# Fitting a nanobody to a putative Micrococcales kinase

A phenylalanine projects from a helix of the target, a putative kinase from Micrococcales, and meets the nanobody's CDR1, CDR3 and framework. All structures and binding effects here are computed predictions, not laboratory measurements.

Target sequence: MSSVSPATPPVRVVLLCGPAGSGKSYLARAMAREGWVRLSIDELAWEQGLRHHPLPDERLARLNEELQDRLLATVARGDDVVVDASFWSRRRREDYRSLPYPRAVEVEVWYLRTPEPVLRTRIAARTNSGPDDVALTQDVLTGFLAGFEVPTPDEGRLRVIDADEG

Starting nanobody: QVQLVESGGGLVQPGGSLRLSCAASGFTLSNYWNYWVRQAPGKGPEWLSHMSDDGSTIKYTDSVKGRFTISRDNAKNTLYLQMNSLKPDDTAVYYCVALLPDLGWSLYWGQGTQVTVSS

The predicted pose of the binder on its target:
């Protein structure tokens, strides 16, 4: 006999999905002002003193484990939560959907779909030049962005947000 | 302490082959997306190929499809580019790049290796 649907609605978990420059942090901060708990992988890295890359393997693993631990603890408190990370890969999105949540959850990926020229401009502003001042041209940035695995509905609940919906 | 070191470049005649290596030390390549980029004299850099962190996705730019093959040996922590049927237009400095999409879009570049294709 399965339990009857509770009077308490499931905890909402939103995974923000998009490359750097897609506007994830802006949206996540707006959600936080409306009562969502915001978990940010960049802020967690800053808290742990992680200032330069590439990171040692142990540090990267610990960072990812801490993000998951904080997510599970937030859900245990019954708080709706937005996870501000790239969720660039399908595997990472699938892993987060299948975490051992301590309560009933509704997990949804929100894909922030930003026009590619805007992404390229924002990423170029954030990214170091290559050796010998190799310029990060639009063509090279397009190639780097080709690694992004666009989410699809067969993964689970998905919401697509265009940049001008903010 | 952290390094990406390309090797295997050199002078080769048109139609020849080279295998480039990119050895990483101080971090594990398969935690990152791995890319090959080249820059020919007087031109902007050109993306050539990438492999996803777990190796499940591989892509190539059109100009190298069928001639170049990206691969990685995780036990040696080394990325490879096998380049066949080389043309003078392939003359360039070749770079490997490790990308972590989170944490501010972190790119880490090797120093490059020169490939020259000429008779």
């Amino acid at each position: 006999m399965s339990s009857v649907s509770p009077a308490t609605p499931p905890v909402r978990v939103v995974l923000l999905c998009g490359p750097a420059g897609s506007g994830k942090s802006y949206l996540a901060r707006a959600m936080a002002r409306e009562g969502w708990v915001r978990l940010s992988i960049d802020e967690l890295a800053w808290e742990q003193g992680l200032r330069h890359h590439p990171l040692p393997d142990e540090r990267l693993a610990r960072l990812n484990e801490e993000l998951q631990d904080r997510l599970l603890a937030t859900v245990a408190r019954g708080d709706d939560v937005v996870v501000d990370a790239s969720f660039w890969s399908r595997r990472r999105r699938e892993d987060y959907r299948s975490l051992p949540y301590p309560r009933a959850v509704e997990v949804e990926v929100w894909y922030l779909r930003t026009p590619e020229p805007v992404l390229r401009t924002r990423i170029a502003a954030r990214t170091n030049s290559g050796p010998d001042d190799v310029a990060l041209t639009q063509d090279v940035l397009t190639g780097f962005l080709a690694g992004f695995e666009v989410p699809t509905p067969d993964e689970g609940r998905l919401r697509v947000i265009d940049a001008d919906e903010g | 302490q952290v390094q990406l070191v390309e090797s295997g470049g050199g002078l080769v005649q048109p139609g020849g082959s080279l295998r480039l290596s990119c050895a990483a030390s101080g971090f594990t390549l398969s935690n990152y997306w791995n890319y090959w980029v080249r820059q020919a004299p007087g031109k902007g850099p050109e993306w050539l190929s990438h492999m996803s962190d777990d190796g499940s996705t591989i892509k190539y730019t059109d100009s190298v499809k069928g001639r170049f093959t990206i691969s990685r040996d995780n036990a040696k922590n080394t990325l490879y580019l096998q380049m066949n049927s080389l043309k003078p237009d392939d003359t360039a400095v070749y770079y490997c790049v490790a990308l972590l999409p989170d944490l501010g879009w972190s790119l880490y570049w090797g120093q490059g290796t020169q490939v020259t294709v000429s008779s």

That phenylalanine is target F144. Numbering runs sequentially along each chain, with no antibody scheme, and residues belong to the nanobody unless marked as the target's. Each variant is built on and compared with the incumbent, the best design so far.

## CDR1 and its neighbouring loops

Problem: What happens when CDR1 receives F27→D and Y35→F?

Solution: The pair is predicted to be very harmful. In the starting design, F27 rests on target P54, while Y35 touches target F144 and hydrogen-bonds to its backbone. The changes remove a hydrophobic ring and a hydroxyl, respectively. Either loss could matter, but the variant cannot be placed reliably on the target.

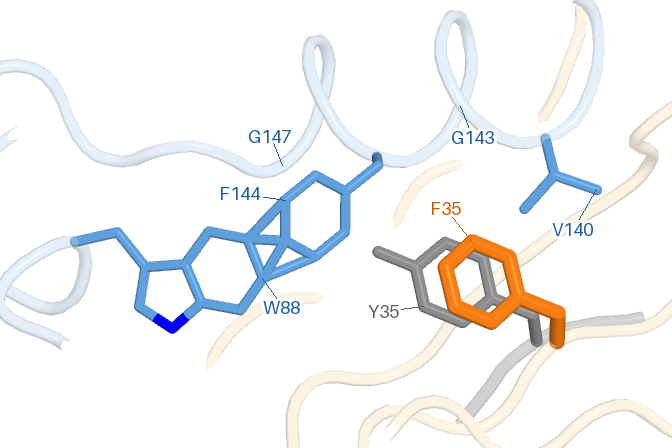
Y35→F is shown near target W88, G143 and F144, with the old side chain gray, the new one orange and target residues blue. Dashes in these pictures mark polar contacts in a single prediction; only those that persist from model to model count as bonds in the text.

Problem: How do W33→S in CDR1 and L103→I in CDR3 fare?

Solution: They are predicted to diminish binding. The small serine keeps tryptophan's contact with target W88 but not with target S89. Isoleucine still meets target I41, H53 and L63, yet loses leucine's backbone hydrogen bond to target D42. The nanobody also shifts, taking Y35 from target F144 to G143.

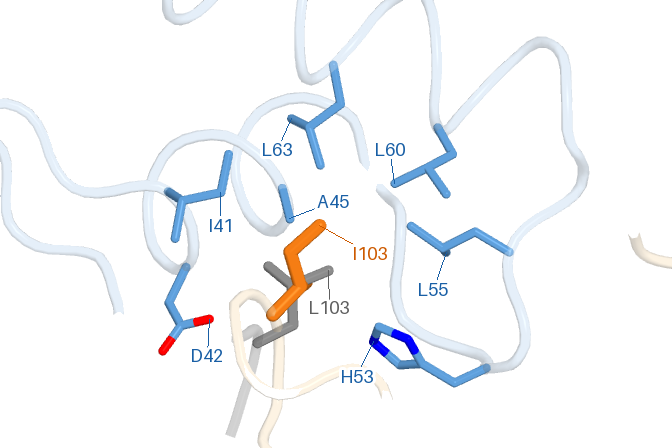
L103→I is shown among target I41, D42, H53 and L63.

Problem: What follows from L100→D, S106→H and Y108→D, all in CDR3?

Solution: The set is predicted to be harmless but no improvement, so the incumbent stays. Previously, L100 grazed target L60, S106 hydrogen-bonded to target H53, and Y108 lay against target P54. Now the new residues bond to target H53 through their backbones, and H106 and D108 reach target H52. Losses elsewhere, including Y35's bond to target F144, may cancel these gains.

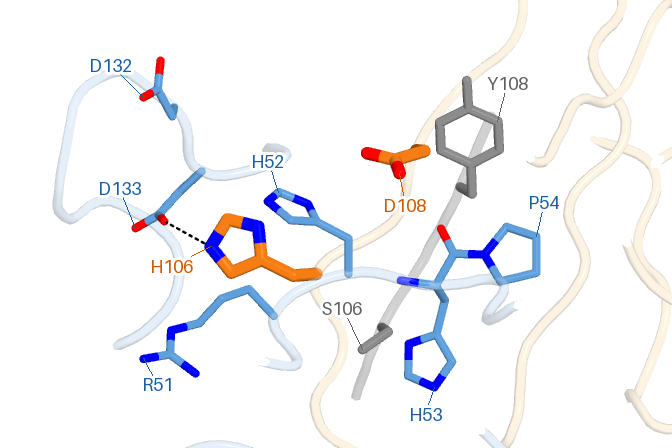
S106→H and Y108→D appear beside target H52, H53 and P54.

Problem: What is the effect of larger rings, H50→W in CDR2 and L103→F in CDR3?

Solution: Together they are predicted to be harmful. W50 gains a hydrogen bond to the backbone of target A146 but gives up histidine's contact with target G147. F103 keeps leucine's nonpolar contacts without its bond to target D42. Y35 again loses its bond to target F144, suggesting that the added bulk displaces other residues.

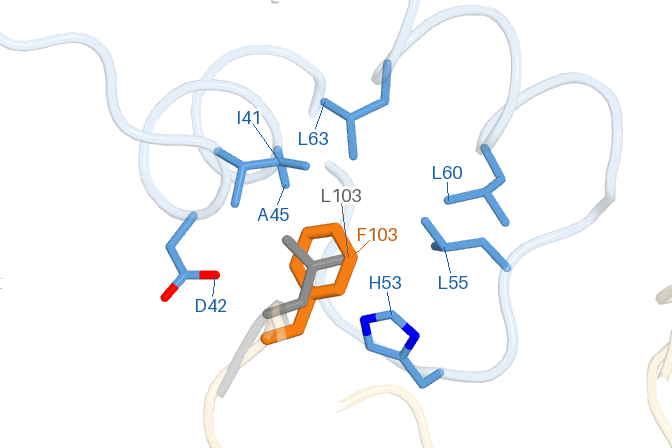
L103→F is drawn with target I41, D42, H53 and L63.

Problem: How does the nanobody respond to N31→V in CDR1 and D102→P in CDR3?

Solution: This variant is predicted to diminish binding sharply, and no dependable complex emerges. In the incumbent, N31 hydrogen-bonds to target D57, while D102 bonds to target S86 and forms a salt bridge with target R92. Neither new side chain can make such bonds, and proline may also distort the loop.

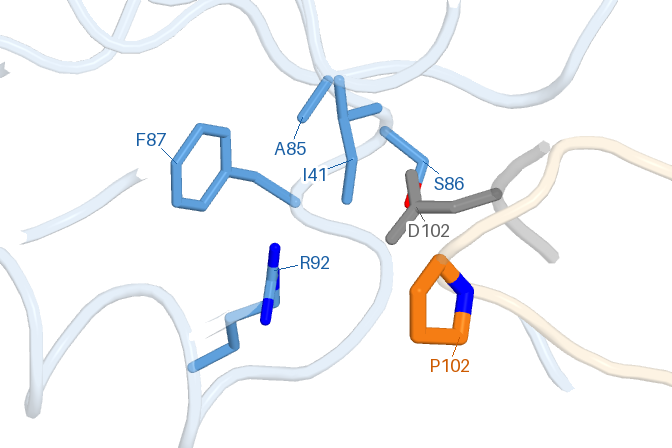
D102→P is shown near target S86 and R92, with the variant laid onto the earlier design's pose.

## CDR3 and the surroundings of target F144

Problem: What comes of T28→S in CDR1 with L100→N and L107→I in CDR3?

Solution: The combination is predicted to boost binding and becomes the incumbent. S28 preserves threonine's hydrogen bonds to target D57, and position 100 still only grazes target L60. I107 keeps target F144 while leaving target T127 and L136. D102 gains bonds to the backbone of target F87 and W88, so the loop may sit better, though no single change can be credited.

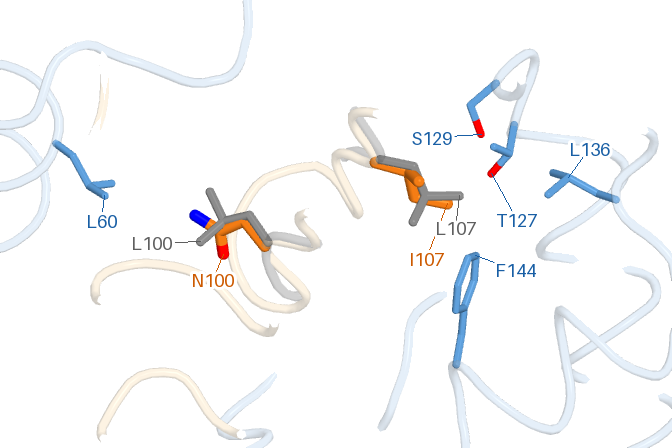
L107→I and L100→N appear with target L60, T127, L136 and F144.

Problem: What does W105→A in CDR3 do alone?

Solution: It is predicted to be harmful. Tryptophan spans target A20, W88, I123 and F144, whereas alanine's methyl group scarcely reaches target A20. The large ring probably fills a hydrophobic pocket that alanine leaves empty.

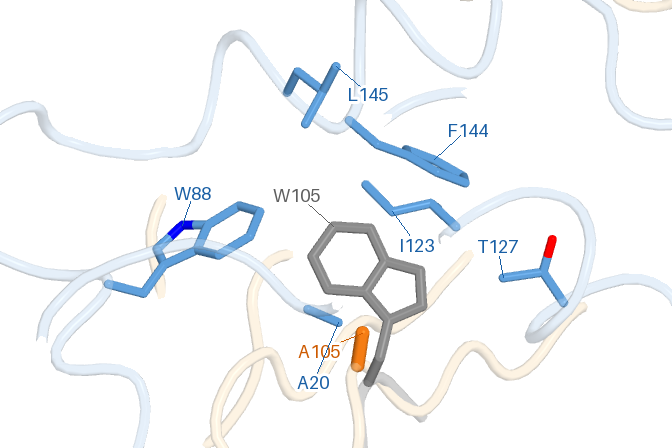
W105→A is shown amid target A20, W88, I123 and F144.

Problem: How do new charges in CDR3, G104→D and Y108→R, affect the design?

Solution: They are predicted to diminish binding. Glycine's backbone hydrogen bond to target D42 disappears, and D104 brings a negative charge close to that acid, though it also pairs with target R126. R108 loses tyrosine's contact with target P54 and finds no lasting partner. Repulsion and lost contacts plausibly outweigh the new salt bridge.

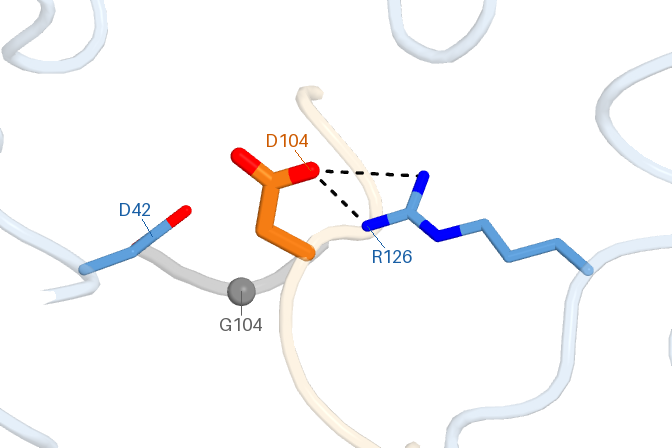
G104→D is drawn with target D42 and R126.

Problem: What if CDR1 is trimmed by Y35→A?

Solution: The change is predicted to be harmful. Alanine still touches target F144 but has no hydroxyl to bond with its backbone. H50 also loses target G147, and K59 its bond to target A146, so tyrosine seems to help position CDR2 along this helix.

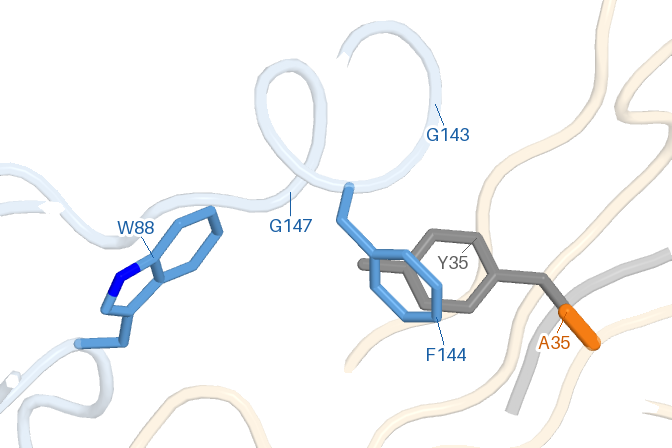
Y35→A appears beside target G143, F144 and G147.

Problem: What results from a change in each CDR, F27→R, H50→L and P101→E?

Solution: The trio is predicted to diminish binding. R27 trades phenylalanine's contact with target P54 for a salt bridge to target D57 and a bond to the backbone of target L55. L50 keeps histidine's partners, and E101, like proline, meets target S86 and W88. However, V2, S28 and N31 lose contacts, so the new salt bridge may come at its neighbours' expense.

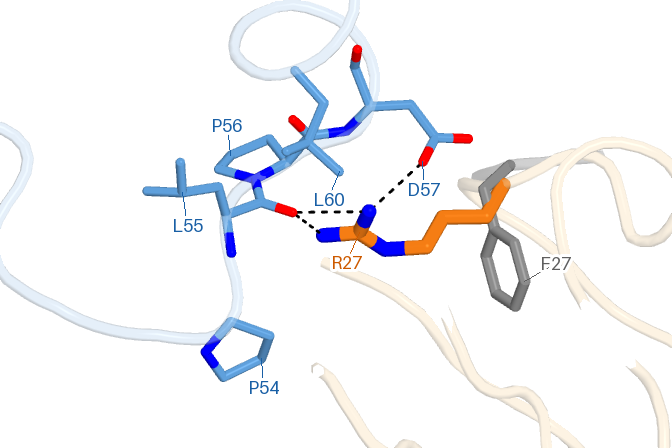
F27→R is shown near target P54, L55 and D57, with the old binder laid onto the new pose.

Problem: How does an exchange of aromatics in CDR3, W105→Y, turn out?

Solution: It is predicted to be very harmful. Tyrosine retains target A20, W88 and I123 but loses target F144, and D102 no longer nestles against target S86. Tryptophan's broader ring appears to fit the pocket better, though the contacts do not explain why tyrosine costs more than alanine.

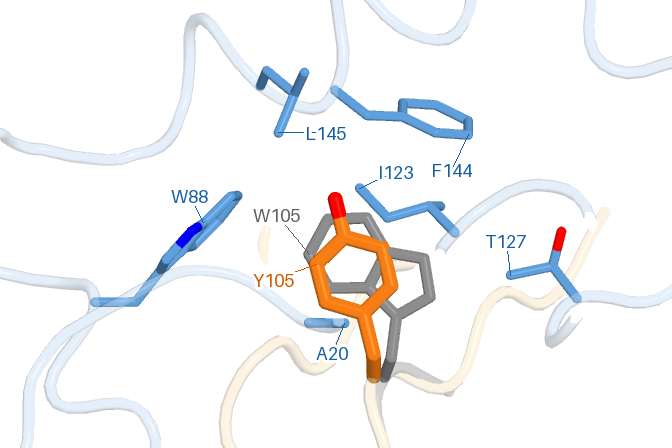
W105→Y is drawn among target A20, W88, I123 and F144.

Problem: What does reversing a CDR3 charge with D102→R do?

Solution: This change is predicted to diminish binding greatly, leaving the nanobody's placement uncertain. The incumbent's aspartate hydrogen-bonds to target S86 and the backbone of target F87 and W88, and pairs with target R92. Arginine is probably too long for this niche and would be expected to repel target R92.

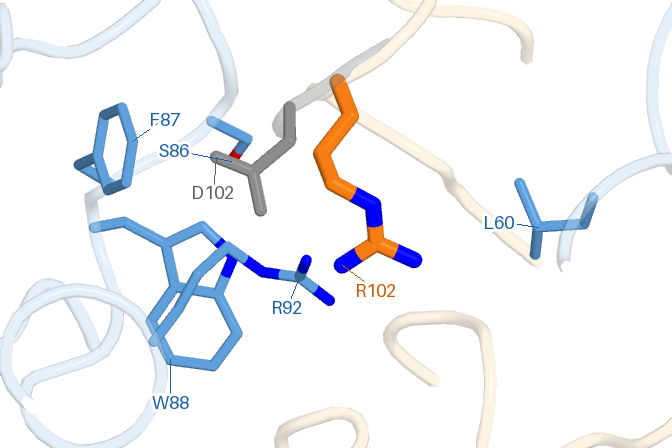
D102→R appears with target S86, F87, W88 and R92.

Problem: What happens with Y35→M in CDR1 and W105→V in CDR3?

Solution: Together they are predicted to be very harmful. Both positions lose target F144: methionine meets target G143 instead, and valine, outside tryptophan's pocket, only brushes target H53. D102 also loses a hydrogen bond and its salt bridge, suggesting that removing both rings unsettles CDR3.

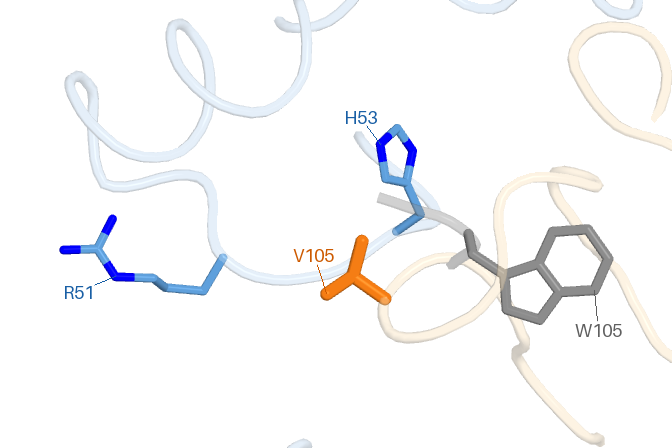
W105→V is shown near target R51 and H53, with the old binder laid onto the new pose.

## CDR2 and the aromatic contacts

Problem: How does H50→V in CDR2 fare by itself?

Solution: It is predicted to be helpful and is carried forward. Valine keeps histidine's contact with target G147 but not with target A146. W33 gains target S89 and a bond to the backbone of target G147, and Y35 gains target G143, although D102 loses its bonds to target F87 and W88. The compact side chain may let its aromatic neighbours settle closer to the helix.

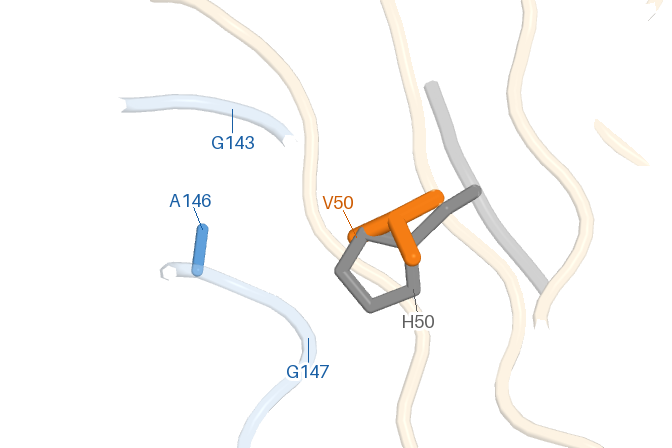
H50→V is drawn beside target G143, A146 and G147.

Problem: What follows when the reversal V50→H joins W105→F and I107→F in CDR3?

Solution: The variant is predicted to diminish binding. H50 regains target A146 while W33 and Y35 lose their new contacts. F105 meets target A20 and W88 but misses target P19, I123 and F144, and F107 merely keeps isoleucine's contact with target F144. Undoing valine and shrinking the ring at 105 probably both contribute.

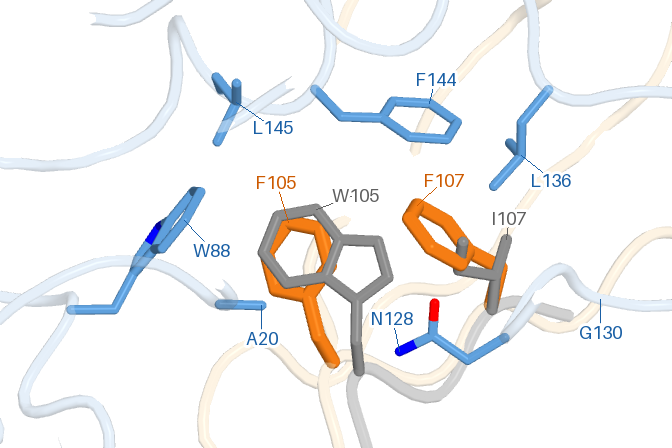
W105→F and I107→F appear with target A20, W88, L136 and F144.

Problem: What is the effect of D54→Y in CDR2 with Y108→F in CDR3?

Solution: The pair is predicted to boost binding, giving a new incumbent. D54 formed a salt bridge with target R91 but sat close to the negative charge of target E149. Neutral tyrosine still leans on target R91, and F108 keeps target P54. Relieving repulsion may be worth more than the salt bridge, although neither change is tested alone.

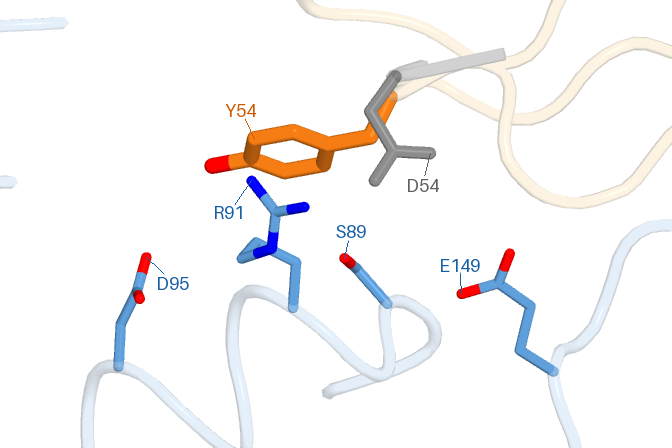
D54→Y is shown with target R91, D95 and E149.

Problem: What comes of W33→V in CDR1 with the reversal I107→L in CDR3?

Solution: These changes are predicted to be harmful. Valine keeps target W88 but loses target S89 and G147, and lacks the ring NH with which tryptophan can donate a hydrogen bond. L107 retains target F144 while exchanging target L136 for T127. The lost ring seems the likelier cause, but leucine may share the cost.

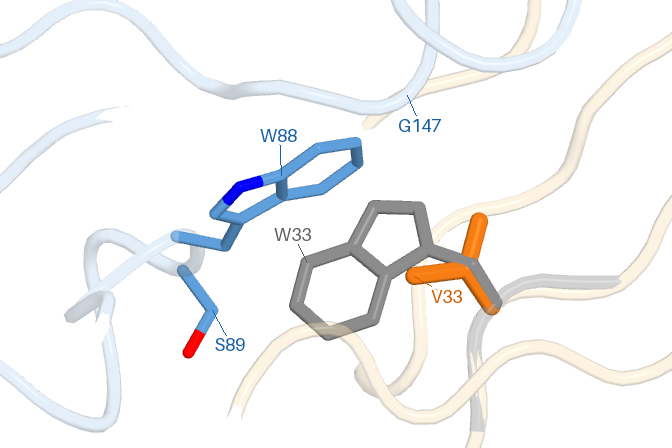
W33→V appears beside target W88, S89 and G147.

## The whole interface

The best design carries T28→S, H50→V, D54→Y, L100→N, L107→I and Y108→F. Its interface is confidently modelled, and it is predicted to bind far better than the start.

Final nanobody: QVQLVESGGGLVQPGGSLRLSCAASGFSLSNYWNYWVRQAPGKGPEWLSVMSDYGSTIKYTDSVKGRFTISRDNAKNTLYLQMNSLKPDDTAVYYCVALNPDLGWSIFWGQGTQVTVSS

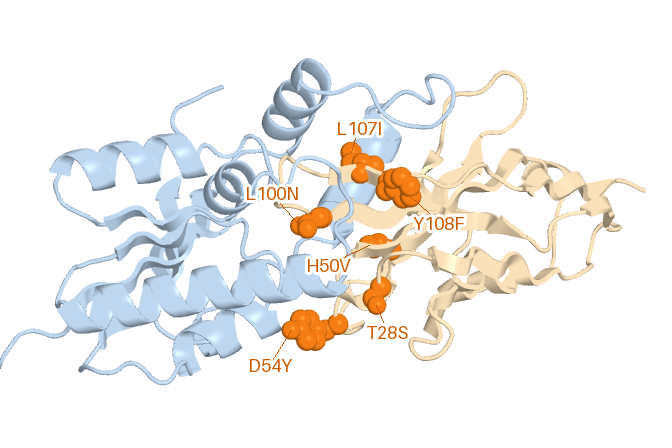
The final complex shows the target in pale blue and the nanobody in pale orange, with side chains that differ from the start as orange spheres.

The predictions favor tryptophan at 105 to span the pocket between target W88 and F144, tyrosine at 35 to bond with the backbone of target F144, and aspartate at 102 to bond with target S86. Single changes support each of these, as they do a compact valine at 50.

Combined changes give less direct support to tryptophan at 33, leucine at 103, glycine at 104, uncharged rings at 27 and 108 against target P54, and neutral tyrosine at 54. They are also consistent with keeping serine at 28, asparagine at 100 and isoleucine at 107.

The predictions discourage shrinking the central aromatics, reversing the charge at 102 and, more tentatively, placing extra acids beside target D42 or E149. On this surface, they tend to favor close nonpolar fit and hydrogen bonds to the target's backbone over additional salt bridges.